The target is a cation:proton antiporter regulatory subunit.

Target sequence: IASYKSTLYNVRDTKSKLENEILDTINKILDYSNRLEIINPLVPVQFTINSNCKYIGQTAAQTKFWQNTGATIVAIKRGEELIISPGPYIEFLEGDILLVVGDQHIYNSIPMFLYENEK

Starting binder: SEEELRRLQNMAINLQFIIDFFKREAAKLPKDDEDAKKIRANIKRLEQLLERLRSLIEEMKALIAQ

Every structure and outcome here is a computer model's view of the interface, with nothing measured in a lab.

## Step 1: I39V

Binder Ile39 rests against target Tyr32 and Ser33. How does I39V affect the bound state?

Prediction: It is essentially unaltered. Valine reaches both residues too, so the extra methyl group seems dispensable. The starting design remains the running best.

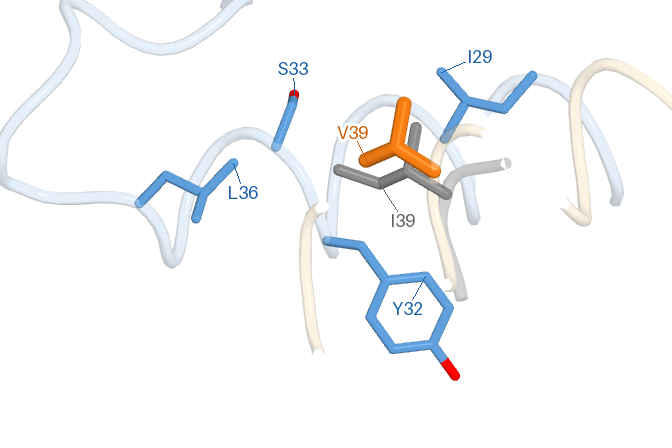
I39V beside target Ile29, Tyr32, Ser33 and Leu36, with the old side chain gray, the new one orange and target residues blue. In every panel, a dashed line is a polar contact in that particular model; only those that persist from model to model count as bonds in the text.

## Step 2: I18T/L29M

Binder Ile18 touches target Ser85, and binder Leu29, in the loop, touches target Leu36. Is the binder improved by I18T/L29M?

Prediction: It appears not; little changes. Threonine meets target Val74 and hydrogen bonds to Ser85, while methionine adds target Leu42. Despite these contacts, neither mutation is kept.

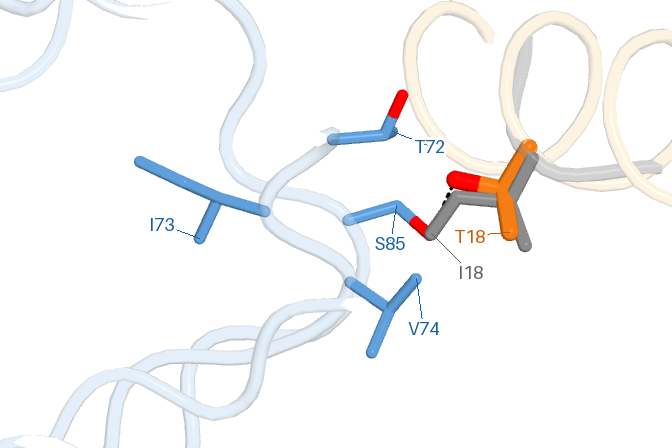
I18T with target Thr72, Ile73, Val74 and Ser85.

## Step 3: L29V/D35W

Binder Leu29 and Asp35 both contact target Leu36, and the aspartate forms a salt bridge with target Arg35. Does L29V/D35W give tighter, looser or the same binding?

Prediction: The same, so the running best stands. Valine retains target Leu36, and tryptophan lies across Tyr32, Arg35 and Leu36. Its broad ring may offset the lost charge pair.

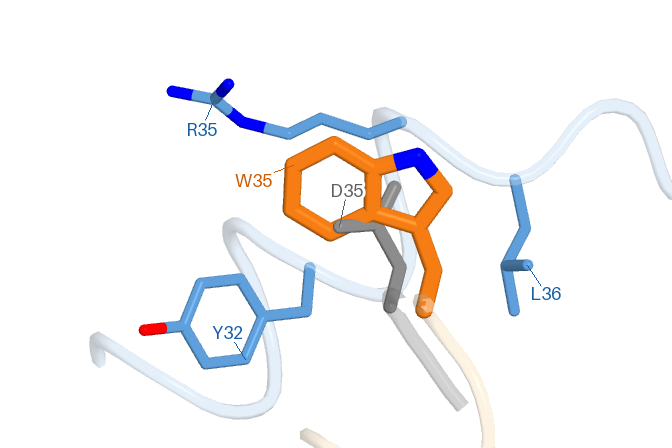
D35W with target Tyr32, Arg35 and Leu36.

## Step 4: I18T

Binder Ile18 still sits against target Ser85. What does I18T alone do to the bound state?

Prediction: Its stability hardly moves, and the mutation is set aside. Threonine trades target Ser85 for Val74, this time without a hydrogen bond, apparently an even exchange.

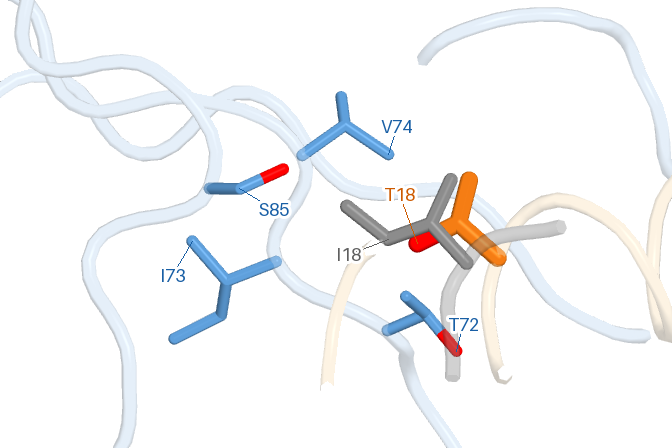
I18T near target Thr72, Ile73, Val74 and Ser85.

## Step 5: E4Y/R45E

Binder Glu4 and Arg45 form salt bridges with target Arg12 and Glu21, respectively. Does E4Y/R45E make a better binder?

Prediction: Apparently not; it ties with the running best, which stays. Tyrosine leans on target Arg12 and Lys15, while the new glutamate faces Glu21, a like charge. Neither bridge looks essential, though the mutations could be compensating for each other.

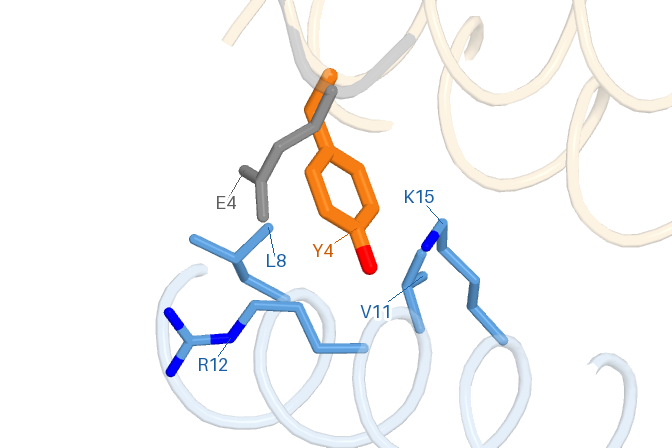
E4Y with target Leu8, Val11, Arg12 and Lys15.

## Step 6: I43F

Binder Ile43, on the second helix, only grazes target Ile29. Is binding tighter, looser or the same with I43F?

Prediction: Looser, so isoleucine stays. Phenylalanine makes the same faint contact, leaving the loss unexplained. The ring may simply fit poorly within the binder.

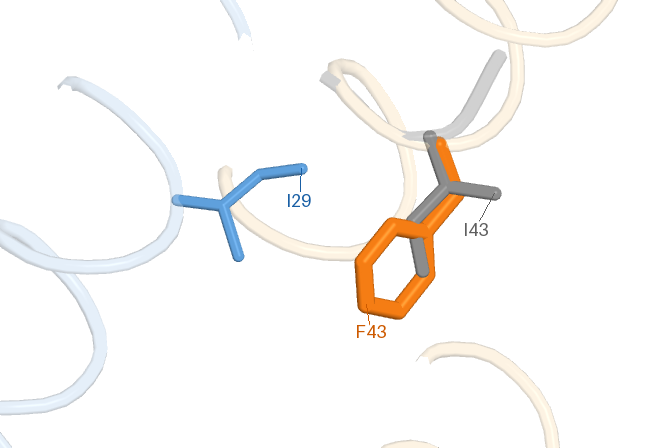
I43F with target Ile29.

## Step 7: S1A/F21W/F22N

Binder Ser1 has no lasting target contact. Binder Phe21 touches target Leu42 and Val101, and binder Phe22 touches target Ile26, Ile29 and Leu42. How does the bound state respond to S1A/F21W/F22N?

Prediction: It is destabilised, and the mutations are dropped. Alanine brushes target Tyr4, tryptophan shifts to target Pro41, and asparagine only skims the hydrophobic patch. A small polar residue probably suits that patch badly, but its effect is not isolated.

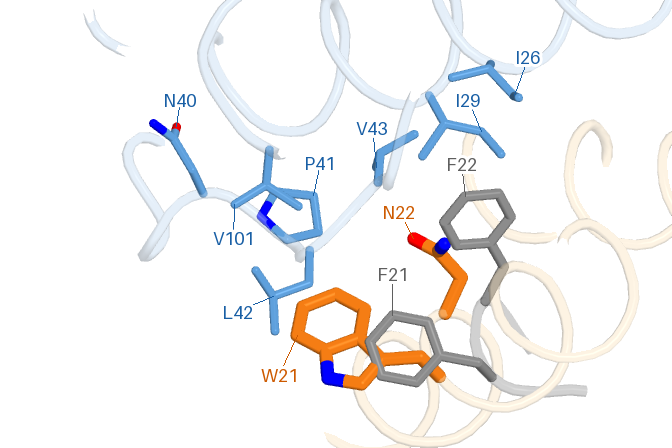
F21W/F22N with target residues including Ile26, Ile29, Pro41, Leu42 and Val101.

## Step 8: R45Q/R52M

Binder Arg45 and Arg52 each form a salt bridge with target Glu21. Is R45Q/R52M an improvement?

Prediction: It seems not; binding holds level and the arginines stay. Both bridges vanish, but glutamine preserves contact with target Thr25 and methionine with target Leu18. Packing may matter more here than charge.

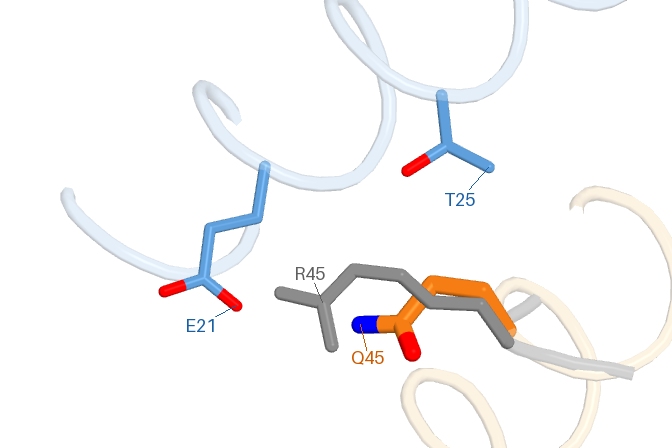
R45Q with target Glu21 and Thr25.

## Step 9: F17R/I39V/L49I

Binder Phe17 hardly reaches target Thr72. Binder Ile39 meets target Tyr32 and Ser33, and binder Leu49 meets target Glu21 and Ile22. What is the verdict on F17R/I39V/L49I: tighter, looser or the same?

Prediction: Tighter, and this becomes the running best. Arginine just brushes target Pro88 and the other two keep their partners, so the contacts offer no clear explanation. I39V was neutral alone, which hints at a role for the other mutations without separating them.

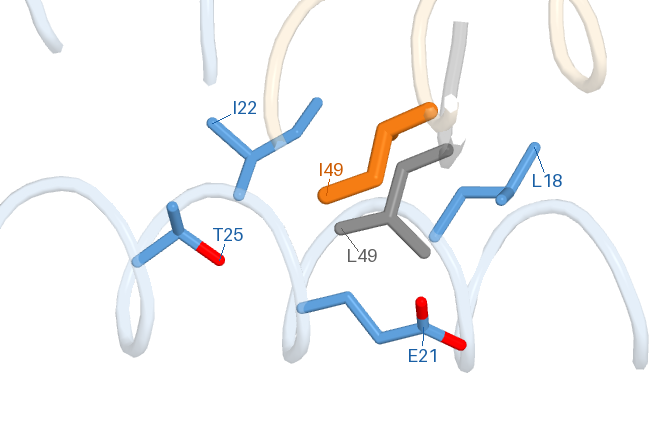
L49I with target Leu18, Glu21, Ile22 and Thr25.

## Step 10: F22M/K38P/L46D

Binder Phe22 and Leu46 share the patch around target Ile26 and Ile29, while binder Lys38 lies against target Tyr32. What is the impact of F22M/K38P/L46D on the bound state?

Prediction: It is severely destabilised, and the set is discarded. The model can no longer place the binder reliably. Proline can disrupt a helix, aspartate is costly to bury, and methionine lacks the ring, so any of them could contribute.

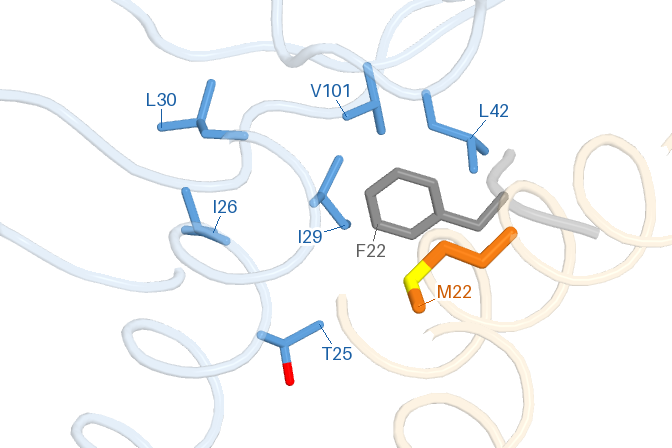
F22M with target Thr25, Ile26, Ile29, Leu30, Leu42 and Val101.

## Step 11: L63R

Near the binder's C-terminus, Leu63 nestles against target Tyr4, Thr7 and Leu8. Does L63R improve the binder?

Prediction: It appears not; binding worsens, so leucine stays. Arginine hydrogen bonds to target Thr7 but loses Tyr4 and Leu8. The polar bond probably fails to repay the lost hydrophobic packing.

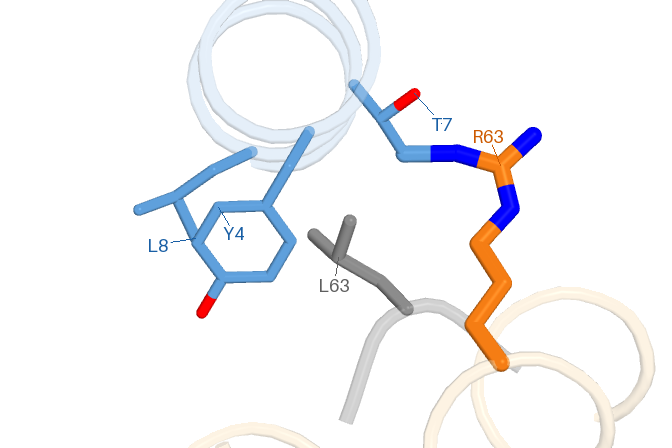
L63R with target Tyr4, Thr7 and Leu8.

## Step 12: I18T/I57T

Binder Ile18 now touches target Ile26 and Val74, while binder Ile57 has no consistent target partner. Does I18T/I57T leave binding tighter, looser or the same?

Prediction: Tighter, and both mutations join the running best. Binder Thr18 keeps target Ile26 and hydrogen bonds to Thr72, while binder Thr57 stays off the interface. Binder Arg7 also switches from target Glu81 to Glu19 and the Ile84 backbone. Since I18T alone was neutral earlier, the gain may depend on I57T or the changed background.

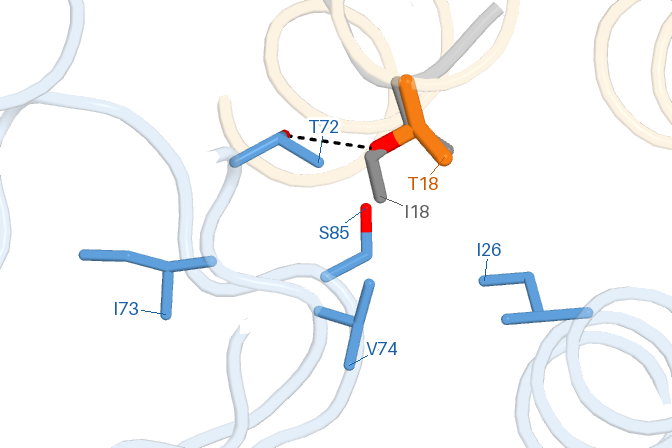
I18T with target Ile26, Thr72, Ile73, Val74 and Ser85.

## Step 13: E25R/R52I/L63K

Binder Glu25 contacts target Leu42, binder Arg52 contacts target Leu18 and Glu21, and binder Leu63 covers target Tyr4, Thr7 and Leu8. How does E25R/R52I/L63K affect the bound state?

Prediction: It is about as stable, so the running best stands. The new arginine pairs with target Asp103 and hydrogen bonds to the Asn40 backbone. Isoleucine keeps only target Leu18, and lysine loses steady contact. Gains and losses may cancel.

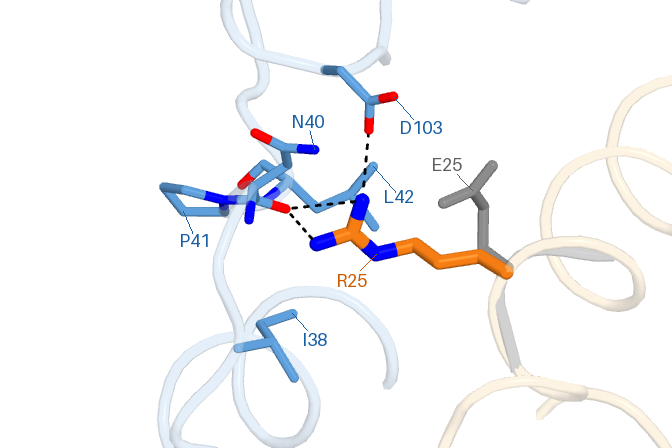
E25R with target Ile38, Asn40, Pro41, Leu42 and Asp103.

## Step 14: R7E/D33N

Binder Arg7 sits near target Lys15, pairs with Glu19 and hydrogen bonds to the backbone of Ile84 and Ser85. Binder Asp33 touches target Leu36. Is the binder better with R7E/D33N?

Prediction: Apparently not; binding weakens, and both mutations are dropped. Asparagine retains target Leu36. Glutamate pairs with target Lys15 but cannot donate arginine's hydrogen bonds, a plausible cause that this double mutation does not isolate.

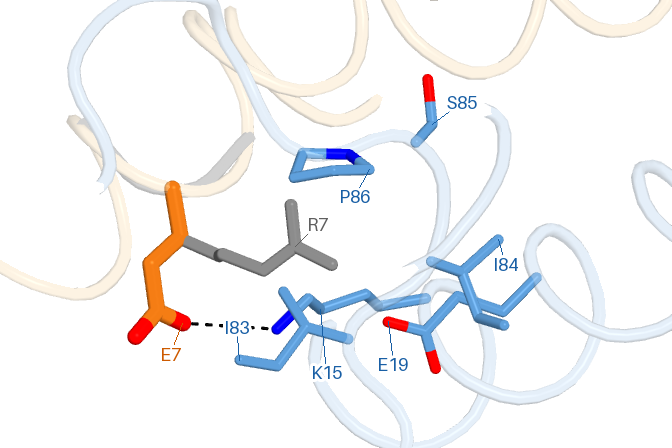
R7E with target Lys15, Glu19 and Ile83 through Pro86.

## Step 15: F21V

Binder Phe21 spans target Leu42, Thr72, Val101 and Gly102. Tighter, looser or the same with F21V?

Prediction: Tighter, giving a new running best. Valine keeps only target Thr72, but binder Ile13 now meets target Trp66, and binder Arg17 hydrogen bonds to the backbone of target Trp66 and Ala71. Removing the bulky ring may let the first helix settle closer.

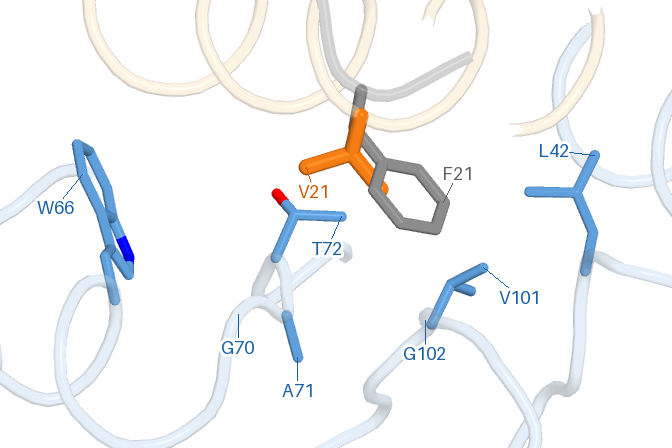
F21V with target residues including Leu42, Trp66, Ala71, Thr72 and Val101.

## Step 16: L15V

Binder Leu15 touches target Ile22, and its backbone hydrogen bonds to target Ser85. What does L15V do to the bound state?

Prediction: It is largely unchanged, so leucine stays. Valine retains target Ile22. Hydrogen bonds to Ser85 disappear, perhaps balanced by new packing, such as binder Leu46 against target Ile22.

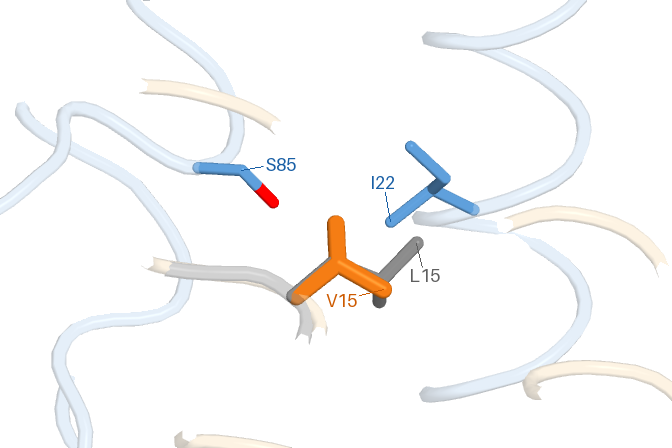
L15V with target Ile22 and Ser85.

## Step 17: M11F/P30L/M60K

Binder Met11 lies among target Lys15, Glu19 and Ser85. Binder Pro30 touches target Ile39, and binder Met60 touches target Leu8 and Val11. Does M11F/P30L/M60K improve the binder?

Prediction: It appears not; binding is far worse, and the set is rejected. No trustworthy bound arrangement emerges. A crowded ring, an altered loop or a charge on a hydrophobic patch could each be responsible.

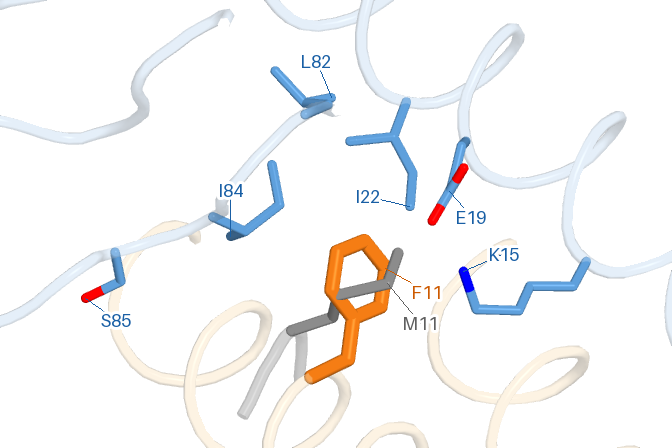
M11F with target Lys15, Glu19, Ile22, Leu82, Ile84 and Ser85.

## Step 18: R17M/L53W

Binder Arg17 hydrogen bonds to the backbone of target Trp66 and Ala71, and binder Leu53 rests on target Leu18. Is binding tighter, looser or the same after R17M/L53W?

Prediction: Much looser, so neither is kept. Methionine has no stable contact, tryptophan spreads over target Lys15, Leu18, Glu19 and Ile22, and binder Arg7 loses target Glu19 and Ile84. Both the missing arginine bonds and crowding by tryptophan may contribute.

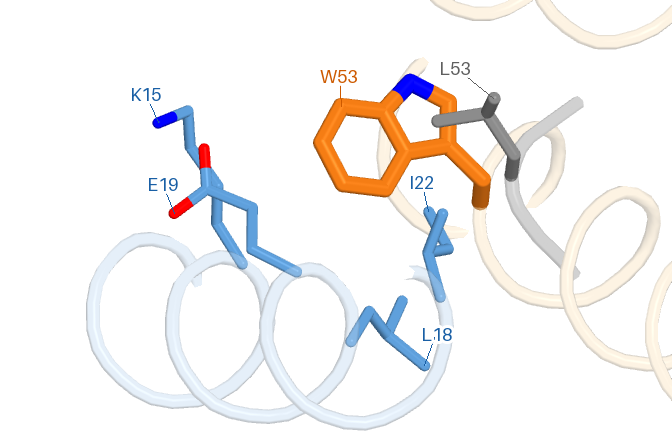
L53W with target Lys15, Leu18, Glu19 and Ile22.

## What this target wants

The overall best comes from step 15. It carries F17R/I18T/F21V/I39V/L49I/I57T and is predicted to bind far better than the start.

Final binder: SEEELRRLQNMAINLQRTIDVFKREAAKLPKDDEDAKKVRANIKRLEQILERLRSLTEEMKALIAQ

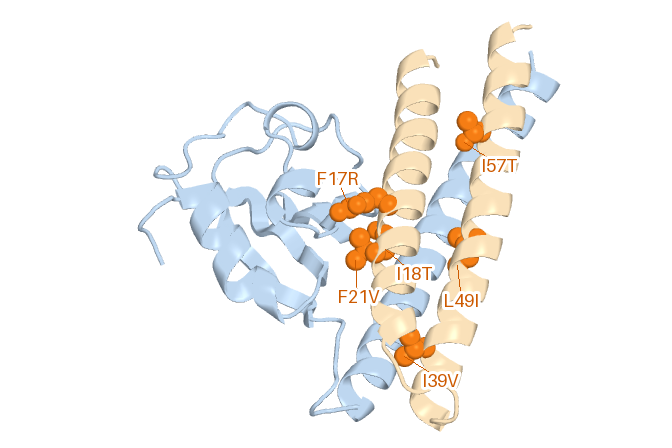
The final complex, with the target pale blue, the binder pale orange and side chains that differ from the start as orange spheres.

The predictions favor a hydrophobic stripe along the target's long helix. Binder Phe22 and Leu46 cover target Ile26 and Ile29, and binder Ile49, Leu53, Leu56, Met60 and Leu63 continue toward target Tyr4. Much of the support comes from combined mutations, though Leu63 was tested alone.

On the binder's first helix, they favor hydrogen bond donors: Arg7, Asn14 and Arg17 reach the target's backbone, and binder Thr18 meets target Thr72. Binder position 21 does better with a small valine than with phenylalanine, even though it touches less of the target. The salt bridges from binder positions 4, 35, 45 and 52 appear replaceable.

The predictions argue against phenylalanine at binder position 43 and arginine at 63. More tentatively, they favor avoiding large rings at 11 and 53, polar or charged residues at 22, 46 and 60, proline within the second helix, and the loss of arginine at 7 or 17.